# Recognizing the strands of a Coprobacter T9SS sorting domain

A surface built from β-strands poses a mixed chemical problem. Its exposed backbone groups need hydrogen-bond partners, its nonpolar side chains need cover, and its lysines offer both a greasy stem and a charged tip. Here an antibody Fv faced such a surface on a T9SS type A sorting domain-containing protein from Coprobacter. The structures and the direction of every binding change were computed, and none was confirmed by measurement.

Target sequence: MRIFSRDHRIVVIAENPVRLDIYNVDGKLVHSGQNIFGRNEVSVPTGNYVVKVTGENGKNFSLKITVS

Starting Fv: VH: EVQLVESGAEVKKPGASVKVSCKASGYTFTKYDIHWVRQAPGQRLEWMGWIDPKSGEAKYSQKFQDRVTITRDTSASTAYMELSSLRSEDTAIYYCARDLSEDDDDDEHIFFGFFAYWGQGTLVTVSS VL: QSALTQPASVSGSPGQSITISCTGTSSDVGSMIFLSWFQQHPGKAPKLMLYDESERHSGVSSRFSGSKSGNTASLTISGLQAEDEADYYCSSFVSLDNWVFGGGTKLTVL

Predicted complex (target, then binder):
Amino acid sequence: MRIFSRDHRIVVIAENPVRLDIYNVDGKLVHSGQNIFGRNEVSVPTGNYVVKVTGENGKNFSLKITVS
Amino acid sequence: EVQLVESGAEVKKPGASVKVSCKASGYTFTKYDIHWVRQAPGQRLEWMGWIDPKSGEAKYSQKFQDRVTITRDTSASTAYMELSSLRSEDTAIYYCARDLSEDDDDDEHIFFGFFAYWGQGTLVTVSS
Amino acid sequence: QSALTQPASVSGSPGQSITISCTGTSSDVGSMIFLSWFQQHPGKAPKLMLYDESERHSGVSSRFSGSKSGNTASLTISGLQAEDEADYYCSSFVSLDNWVFGGGTKLTVL
């Protein structure tokens, strides 16, 4: 799995289906997607975000991404 | 082995400043944020701020933003927290902490905001 | 500011199960995300026990479990042992410039 920012977008490349939750600097959920697979792009304003990924087996992780 | 080693205890007078260091080892320093958390005697843990060591960007708790500066030296794998205009209520143990990481398959997963690795703590005593 | 409320103390006997609660107010909907539990022995740094409500940190005994229902999270310790006597803190992400900790719960093993 790869997660990065490009051109005011958060890009998620998932090899297996995942749930994707994105929180803004204020801790508000600004995007939520189920069954995310392959290349997915989410347009967001410039700023810092926290991305939470939940896999099929309930394994999850979170990372901070800066979008510029 | 991830390790965070903080500088030694400090005794300061009111109005002074203190700078606590946090030397990291056992991982790539620029990959993970460093958070600073303090604990006054008999009190709860209190989050102060974080730094992104790659960019040098820092964020601060509203309570401390006027008096705290968090910096790093990437060549030394060291983060710093400086608290100015010290008062007696700033007497506390100051911790640095790093986010959780776990290996899964061939990837290392970061868990932002989950303070898994802690320094031993630095006691700062502010007395007149 | 958002607050996380914990009981001041809880006690149990060796071999029993105990539960420590952590409650946020309704205004703290965001303060209950990325919920973590820490154990702290006297003179020691906090130790991460559970993250994201119920996930055990590596090396943490399966005697420790977590759950959340509404605005209340729970840490349950089964098969209570003397070394479990410590202070326990919950924490939550509120925003990128605000993490909060509960007031802590002293666990006494009788």
């Amino acid at each position: 799995m790869r997660i990065f920012s490009r051109d005011h977008r958060i890009v998620v490349i998932a090899e297996n289906p995942v749930r994707l939750d994105i929180y803004n600097v204020d801790g508000k959920l600004v995007h939520s997607g189920q069954n995310i697979f392959g290349r997915n792009e989410v347009s967001v304003p410039t700023g810092n975000y926290v991305v939470k990924v939940t896999g099929e087996n309930g394994k999850n992780f979170s990372l901070k991404i800066t979008v510029s | 082995e991830v390790q965070l080693v903080e500088s030694g205890a400090e005794v300061k007078k009111p109005g002074a400043s203190v700078k606590v260091s946090c030397k990291a080892s056992g991982y790539t320093f620029t990959k993970y944020d460093i958070h600073w958390v303090r604990q006054a005697p008999g009190q709860r843990l209190e989050w102060m701020g974080w730094i992104d060591p790659k960019s040098g960007e820092a964020k601060y708790s509203q309570k401390f933003q006027d008096r705290v500066t968090i910096t790093r030296d990437t060549s030394a794998s060291t983060a710093y927290m400086e608290l100015s205009s010290l008062r007696s209520e700033d007497t506390a143990i100051y911790y640095c902490a790093r986010d959780l990481s776990e290996d899964d398959d061939d990837d290392e997963h970061i868990f932002f905001g989950f303070f898994a690795y802690w320094g031993q703590g630095t006691l700062v005593t502010v007395s007149s | 500011q958002s607050a996380l409320t914990q009981p001041a103390s809880v006690s149990g006997s060796p071999g029993q199960s105990i539960t420590i609660s952590c409650t946020g107010t309704s205004s703290d909907v965001g303060s209950m995300i990325f919920l973590s539990w820490f154990q702290q022995h006297p003179g020691k740094a906090p130790k991460l026990m559970l993250y994201d409500e119920s996930e055990r940190h590596s090396g943490v005994s399966s005697r420790f479990s977590g759950s959340k229902s509404g605005n209340t999270a729970s840490l349950t310790i089964s098969g209570l042992q003397a070394e479990d006597e410590a202070d326990y803190y919950c924490s939550s992400f509120v925003s990128l410039d605000n993490w909060v900790f509960g007031g802590g719960t002293k666990l006494t093993v009788l």

Binder residues carry H: for the heavy chain or L: for the light chain and are numbered sequentially along each chain. Target residues have no prefix. Each design was made from, and compared with, the best one so far, called the reference.

In the starting model, CDR-H3 ran along the target strand from N60 to K64, making backbone hydrogen bonds with S62. H:D33 and H:D52 formed salt bridges with K64, while H:W50 lay against it. The light chain covered Y23, V50 and the V25–G27 loop, and L:D52 paired with K52.

## The F61 flank and the rim

H:H109V left predicted binding about the same. Histidine had rested against F61, and valine did likewise, suggesting that this contact did not require an imidazole ring. The starting design remained the reference.

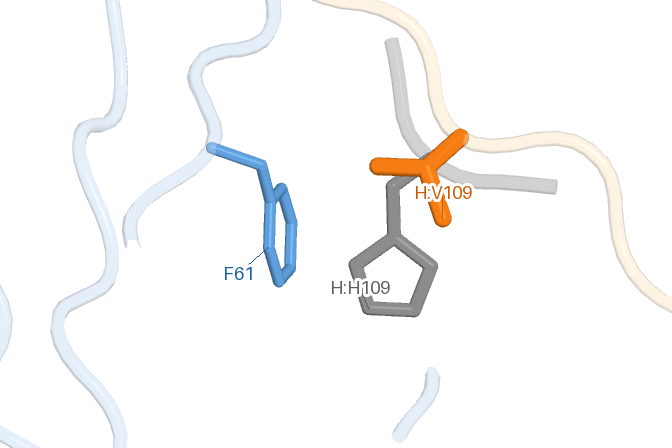
H:H109V is shown beside F61, with the old side chain gray, the new one orange and target residues blue, as in all the close-ups. Here and below, any dashes link polar atoms that lie close in one sampled model; the text follows the consensus of the predictions, so the two can differ.

The combination of H:E57Y and L:S95H was computed to be unfavorable. The glutamate had hydrogen-bonded to N48, and the serine had sat against D26. Bulky rings may have fitted these polar sites poorly, but the variant could not be placed reliably on the target.

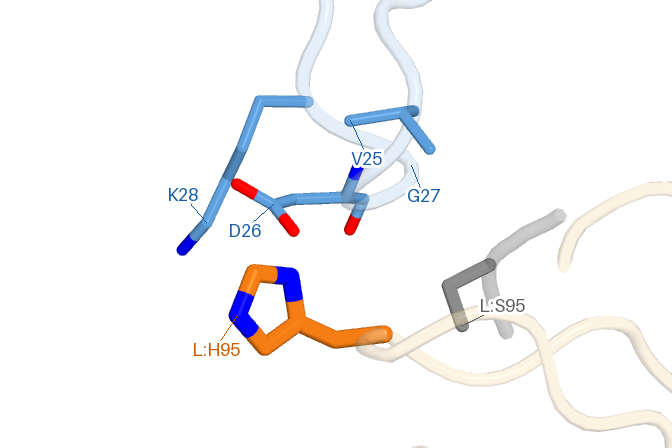
L:S95H is shown near V25, D26, G27 and K28, laid onto the reference pose.

With H:H109R and H:F111V, predicted binding was weaker. Both original residues had touched F61, and H:F111 had also lain against N60. Valine would offer less surface without adding a polar group, and arginine would bring positive charge toward a lysine-bearing strand. The modelled pose was too uncertain to support either explanation.

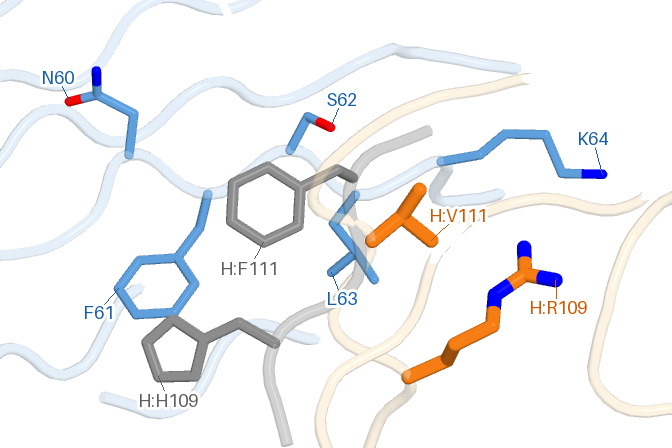
H:F111V and H:H109R are shown along the N60–K64 strand.

## The patch around Y23 and V50

L:F34N with L:F93Y gave a poorer predicted binder. L:F34 had spanned Y23, V50, K52 and S62, while L:F93 covered G27 and V50. A small amide and an added hydroxyl plausibly made this shared cover too polar, although no dependable pose emerged.

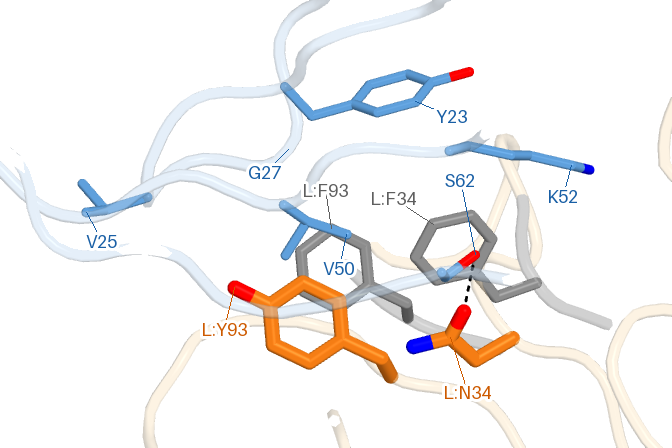
L:F34N and L:F93Y are shown with Y23, V25, G27, V50, K52 and S62.

The design carrying L:I33L and L:L96M was predicted to bind more tightly and became the reference. Leucine at L:33 kept the contact with Y23. Methionine at L:96 retained the backbone hydrogen bond to V25 and the packing against V25, N48 and V50, and it also reached Y49 and K64. Its longer, flexible side chain may have followed the sheet more closely, though the two mutations were not tested separately. The gain came despite the loss of the backbone hydrogen bond between H:I110 and S62.

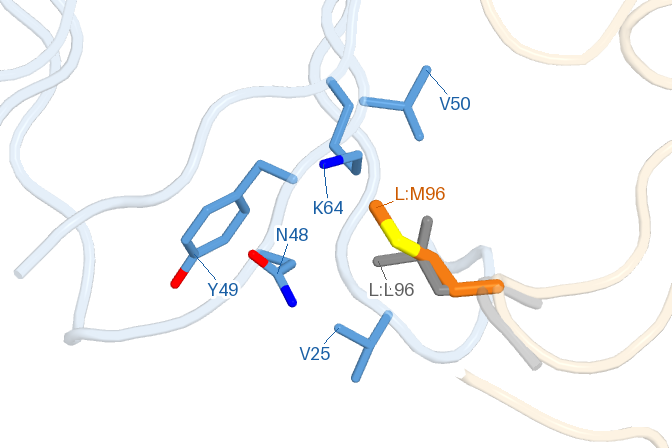
L:L96M is shown among V25, N48, Y49, V50 and K64.

## The S62–K64 strand and its surroundings

H:I110V together with H:F112Y was predicted to bind far more weakly. H:I110 now only grazed F61, S62 and L63, but H:F112 had nestled against V50, L63 and K64 while its backbone bonded to S62. A hydroxyl could be costly there if buried without a partner. That remained conjecture, since the variant's position on the target was unresolved.

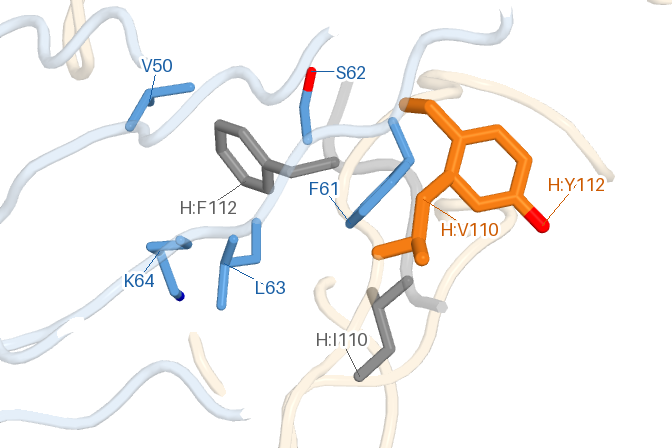
H:F112Y and H:I110V are shown with V50 and the F61–K64 strand.

Pairing H:W50S with L:L33Y was computed to be unfavorable. Serine lost the tryptophan's contact with K64, whereas tyrosine at L:33 still met Y23. Elsewhere, L:D52 gained packing against N60, and L:M96 lost its contact with V50. Uncovering the lysine was a plausible cost, but the light-chain mutation may also have disturbed its neighbors.

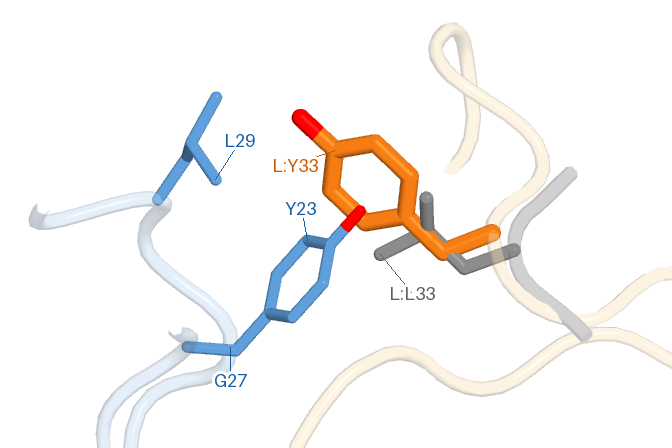
L:L33Y is shown near Y23, G27 and L29.

Predicted binding was much weaker with H:F111Y and H:F112L. The first phenylalanine had covered N60 and F61, and the second V50, L63 and K64. Leucine preserved nonpolar character but gave up a broad, flat face, which may have left its site underfilled. Without a trustworthy pose, a penalty from the tyrosine was also possible.

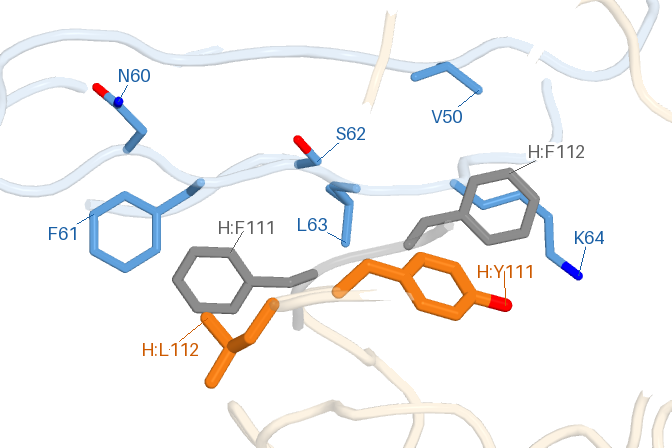
H:F111Y and H:F112L are shown with V50 and the N60–K64 strand.

H:F112W and L:E55F produced a better predicted binder, and both were carried forward. Tryptophan kept the contacts with V50, L63 and K64 and the backbone bonding to S62. H:I110 regained its own backbone bond to S62 and settled against L63. At L:55, a glutamate with no lasting target contact gave way to a ring lying on G58 and K59. Either fuller packing at H:112 or the new light-chain contact could have supplied the gain. Taken with the tyrosine and leucine designs, the result suggested that H:112 suited a broad aromatic ring without a hydroxyl.

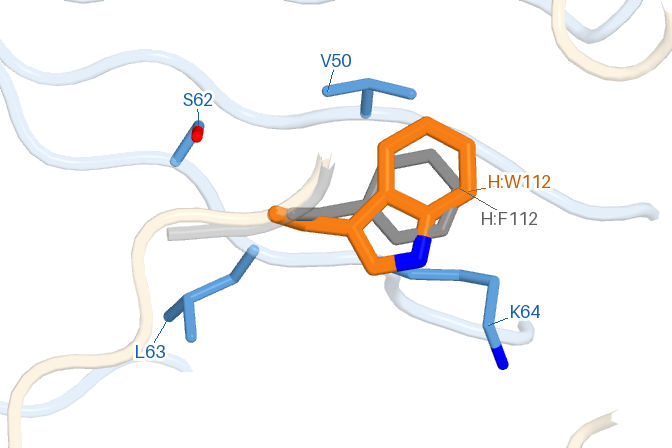
H:F112W is shown against V50, S62, L63 and K64.

The set H:W50F, H:I110Q and L:V94P was computed to be strongly unfavorable. Phenylalanine still touched K64, and proline, like valine, only brushed D26 and G27. Glutamine kept the backbone bond to S62 but lost the packing on L63, consistent with a polar side chain being a poor partner for leucine. The hydrogen bond from H:E57 to N48 also disappeared, as did the contacts of L:F34 with S62 and L:F93 with G27. The loosening thus spanned both chains and could not be assigned to one mutation.

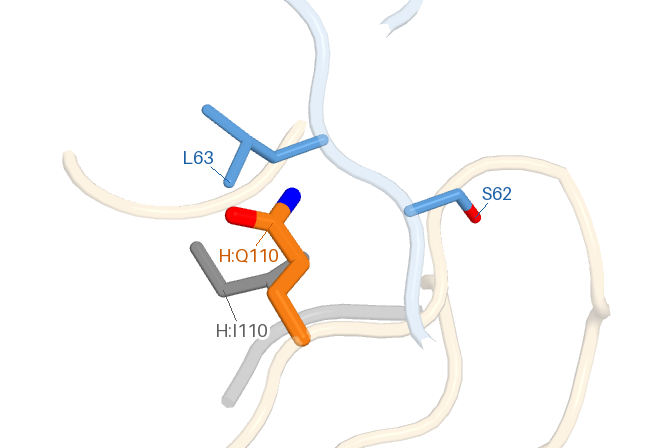
H:I110Q is shown beside S62 and L63.

## Exposed backbone near N60 and G27

With H:K31N, H:F111N and L:S31R, predicted binding was stronger, and this design became the reference. Neither residue at H:31 made steady contact with the target. Asparagine at H:111 stayed against F61 and replaced the ring's packing on N60 with hydrogen bonds to the backbone of N60 and S62. Its compact amide could donate and accept such bonds in a way unavailable to the valine or tyrosine tried earlier. Arginine at L:31 reached the backbone of G27, which serine had not engaged. Both additions plausibly helped by satisfying exposed peptide groups.

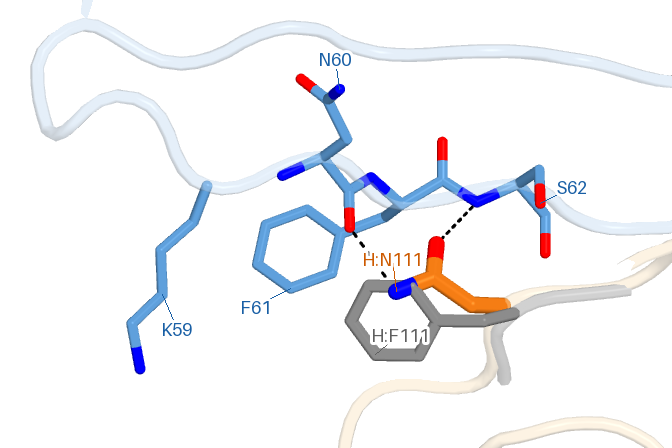
H:F111N is shown with K59, N60, F61 and S62.

L:R31I with L:F55Y made a much poorer predicted binder. Isoleucine, whose side chain cannot donate a hydrogen bond, lost the link to G27. The phenylalanine had lain against G58 and N60 in the reference, but tyrosine only skimmed T54, G58 and N60. Each mutation gave up a contact, and their shares of the loss were unknown.

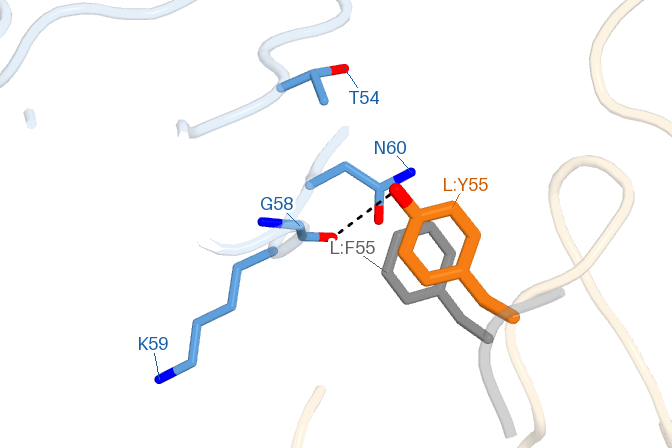
L:F55Y is shown near T54, G58, K59 and N60.

## Charges near K64 and the V25–G27 loop

The combination of H:D33K, H:E57V and L:D97L was predicted to bind far more weakly. H:D33 had formed a salt bridge with K64, H:E57 had hydrogen-bonded to N48, and L:D97 had scarcely touched V25. No reliable pose was obtained, but lysine at H:33 would be expected to repel its former partner, and valine could not replace the bond to N48.

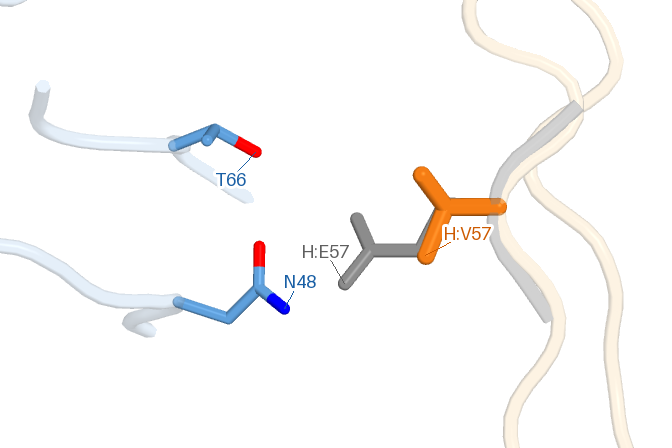
H:E57V is shown near N48 and T66, laid onto the reference pose.

H:F114I, L:V94E and L:S95P were together computed to be highly unfavorable. H:F114 had only marginal contact with S62, as did L:V94 with D26 and G27, while L:S95 rested on D26. Glutamate might have been repelled by D26, and proline might have distorted the backbone leading into L:M96. The old contacts alone did not explain so large a loss, and the new pose was uncertain.

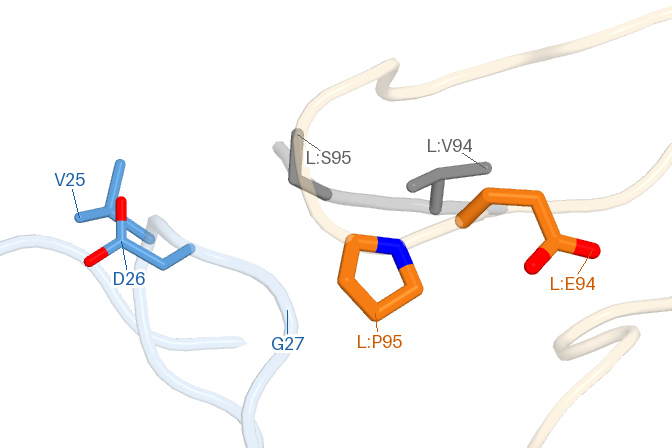
L:S95P and L:V94E are shown by V25, D26 and G27, laid onto the reference pose.

Predicted binding was also much weaker for L:R31K, L:F34L and L:F93H, which could not be positioned with confidence. The arginine had bonded to the G27 backbone, and the phenylalanines had jointly covered V50, with L:F34 extending to Y23, K52 and S62. Lysine retained charge without the guanidinium geometry, while leucine and histidine offered less nonpolar surface. As with the earlier mutations at L:34 and L:93, poorer cover of V50 was a plausible cause.

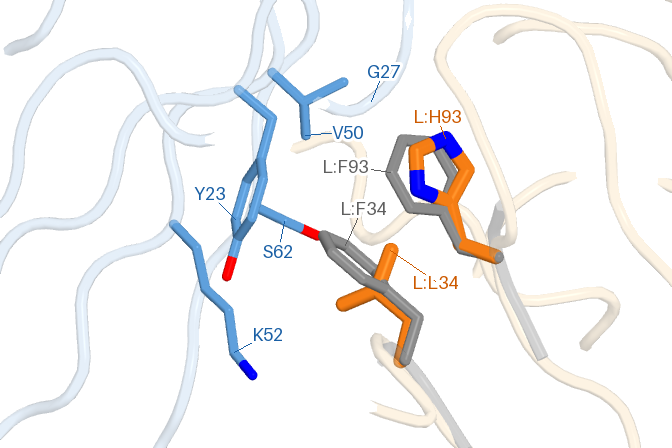
L:F34L and L:F93H are shown with Y23, G27, V50, K52 and S62, laid onto the reference pose.

The single mutation L:D97T was computed to be favorable and was kept. Threonine, like aspartate, made only glancing contact with V25, but L:F93 now also reached Y23. The benefit therefore seemed indirect, perhaps arising from a small adjustment of CDR-L3 or from removing a negative charge near the loop bearing D26.

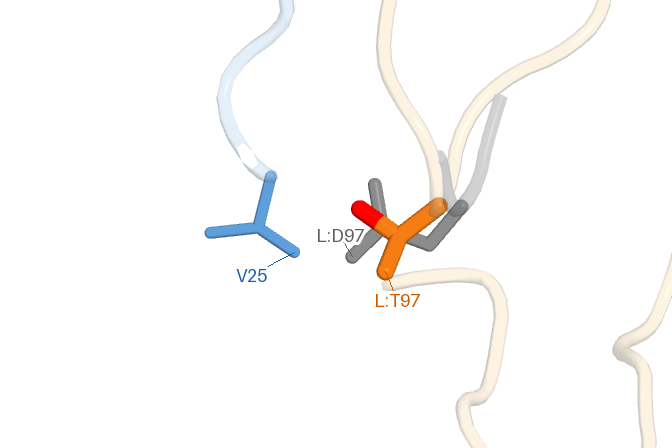
L:D97T is shown beside V25.

## What the site asks of a binder

The L:D97T design was the best overall, a far better predicted binder than the start, with a confidently modelled interface. It carried H:K31N, H:F111N, H:F112W, L:S31R, L:I33L, L:E55F, L:L96M and L:D97T.

Final Fv: VH: EVQLVESGAEVKKPGASVKVSCKASGYTFTNYDIHWVRQAPGQRLEWMGWIDPKSGEAKYSQKFQDRVTITRDTSASTAYMELSSLRSEDTAIYYCARDLSEDDDDDEHINWGFFAYWGQGTLVTVSS VL: QSALTQPASVSGSPGQSITISCTGTSSDVGRMLFLSWFQQHPGKAPKLMLYDESFRHSGVSSRFSGSKSGNTASLTISGLQAEDEADYYCSSFVSMTNWVFGGGTKLTVL

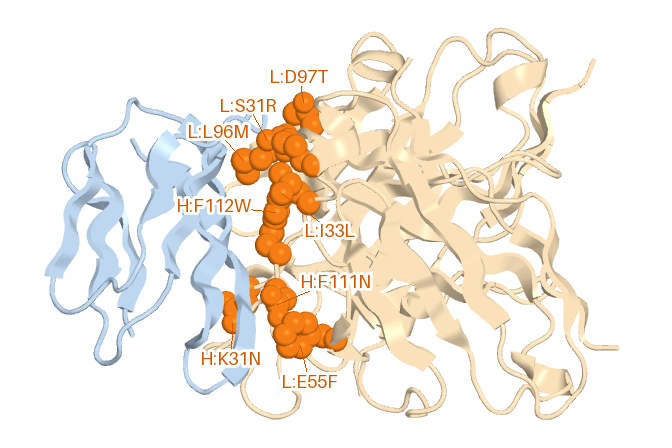
The final complex is shown with the target pale blue, the binder pale orange and the side chains that differ from the start as orange spheres.

The predictions favored broad nonpolar cover around Y23, V50 and L63. This came from tryptophan at H:112, phenylalanines at L:34 and L:93, methionine at L:96, and aliphatic residues at H:110 and L:33, with phenylalanine at L:55 extending the cover to N60. They also favored partners for exposed backbone: main-chain bonds from H:112 to S62 and from L:96 to V25, an amide at H:111, and arginine at L:31.

The favored designs kept acidic residues opposite the lysines, with H:D33 and H:D52 at K64 and L:D52 at K52. They also retained H:W50 against K64, H:E57 at N48 and a small serine at L:95. H:109 tolerated valine, and L:97 did better with threonine than aspartate.

The predictions argued against shrinking the central aromatic residues, adding hydroxyls to the packed phenylalanines, reversing the charge beside K64, or placing proline at L:94 or L:95. Because most mutations were made in groups, these preferences were better supported in combination than individually.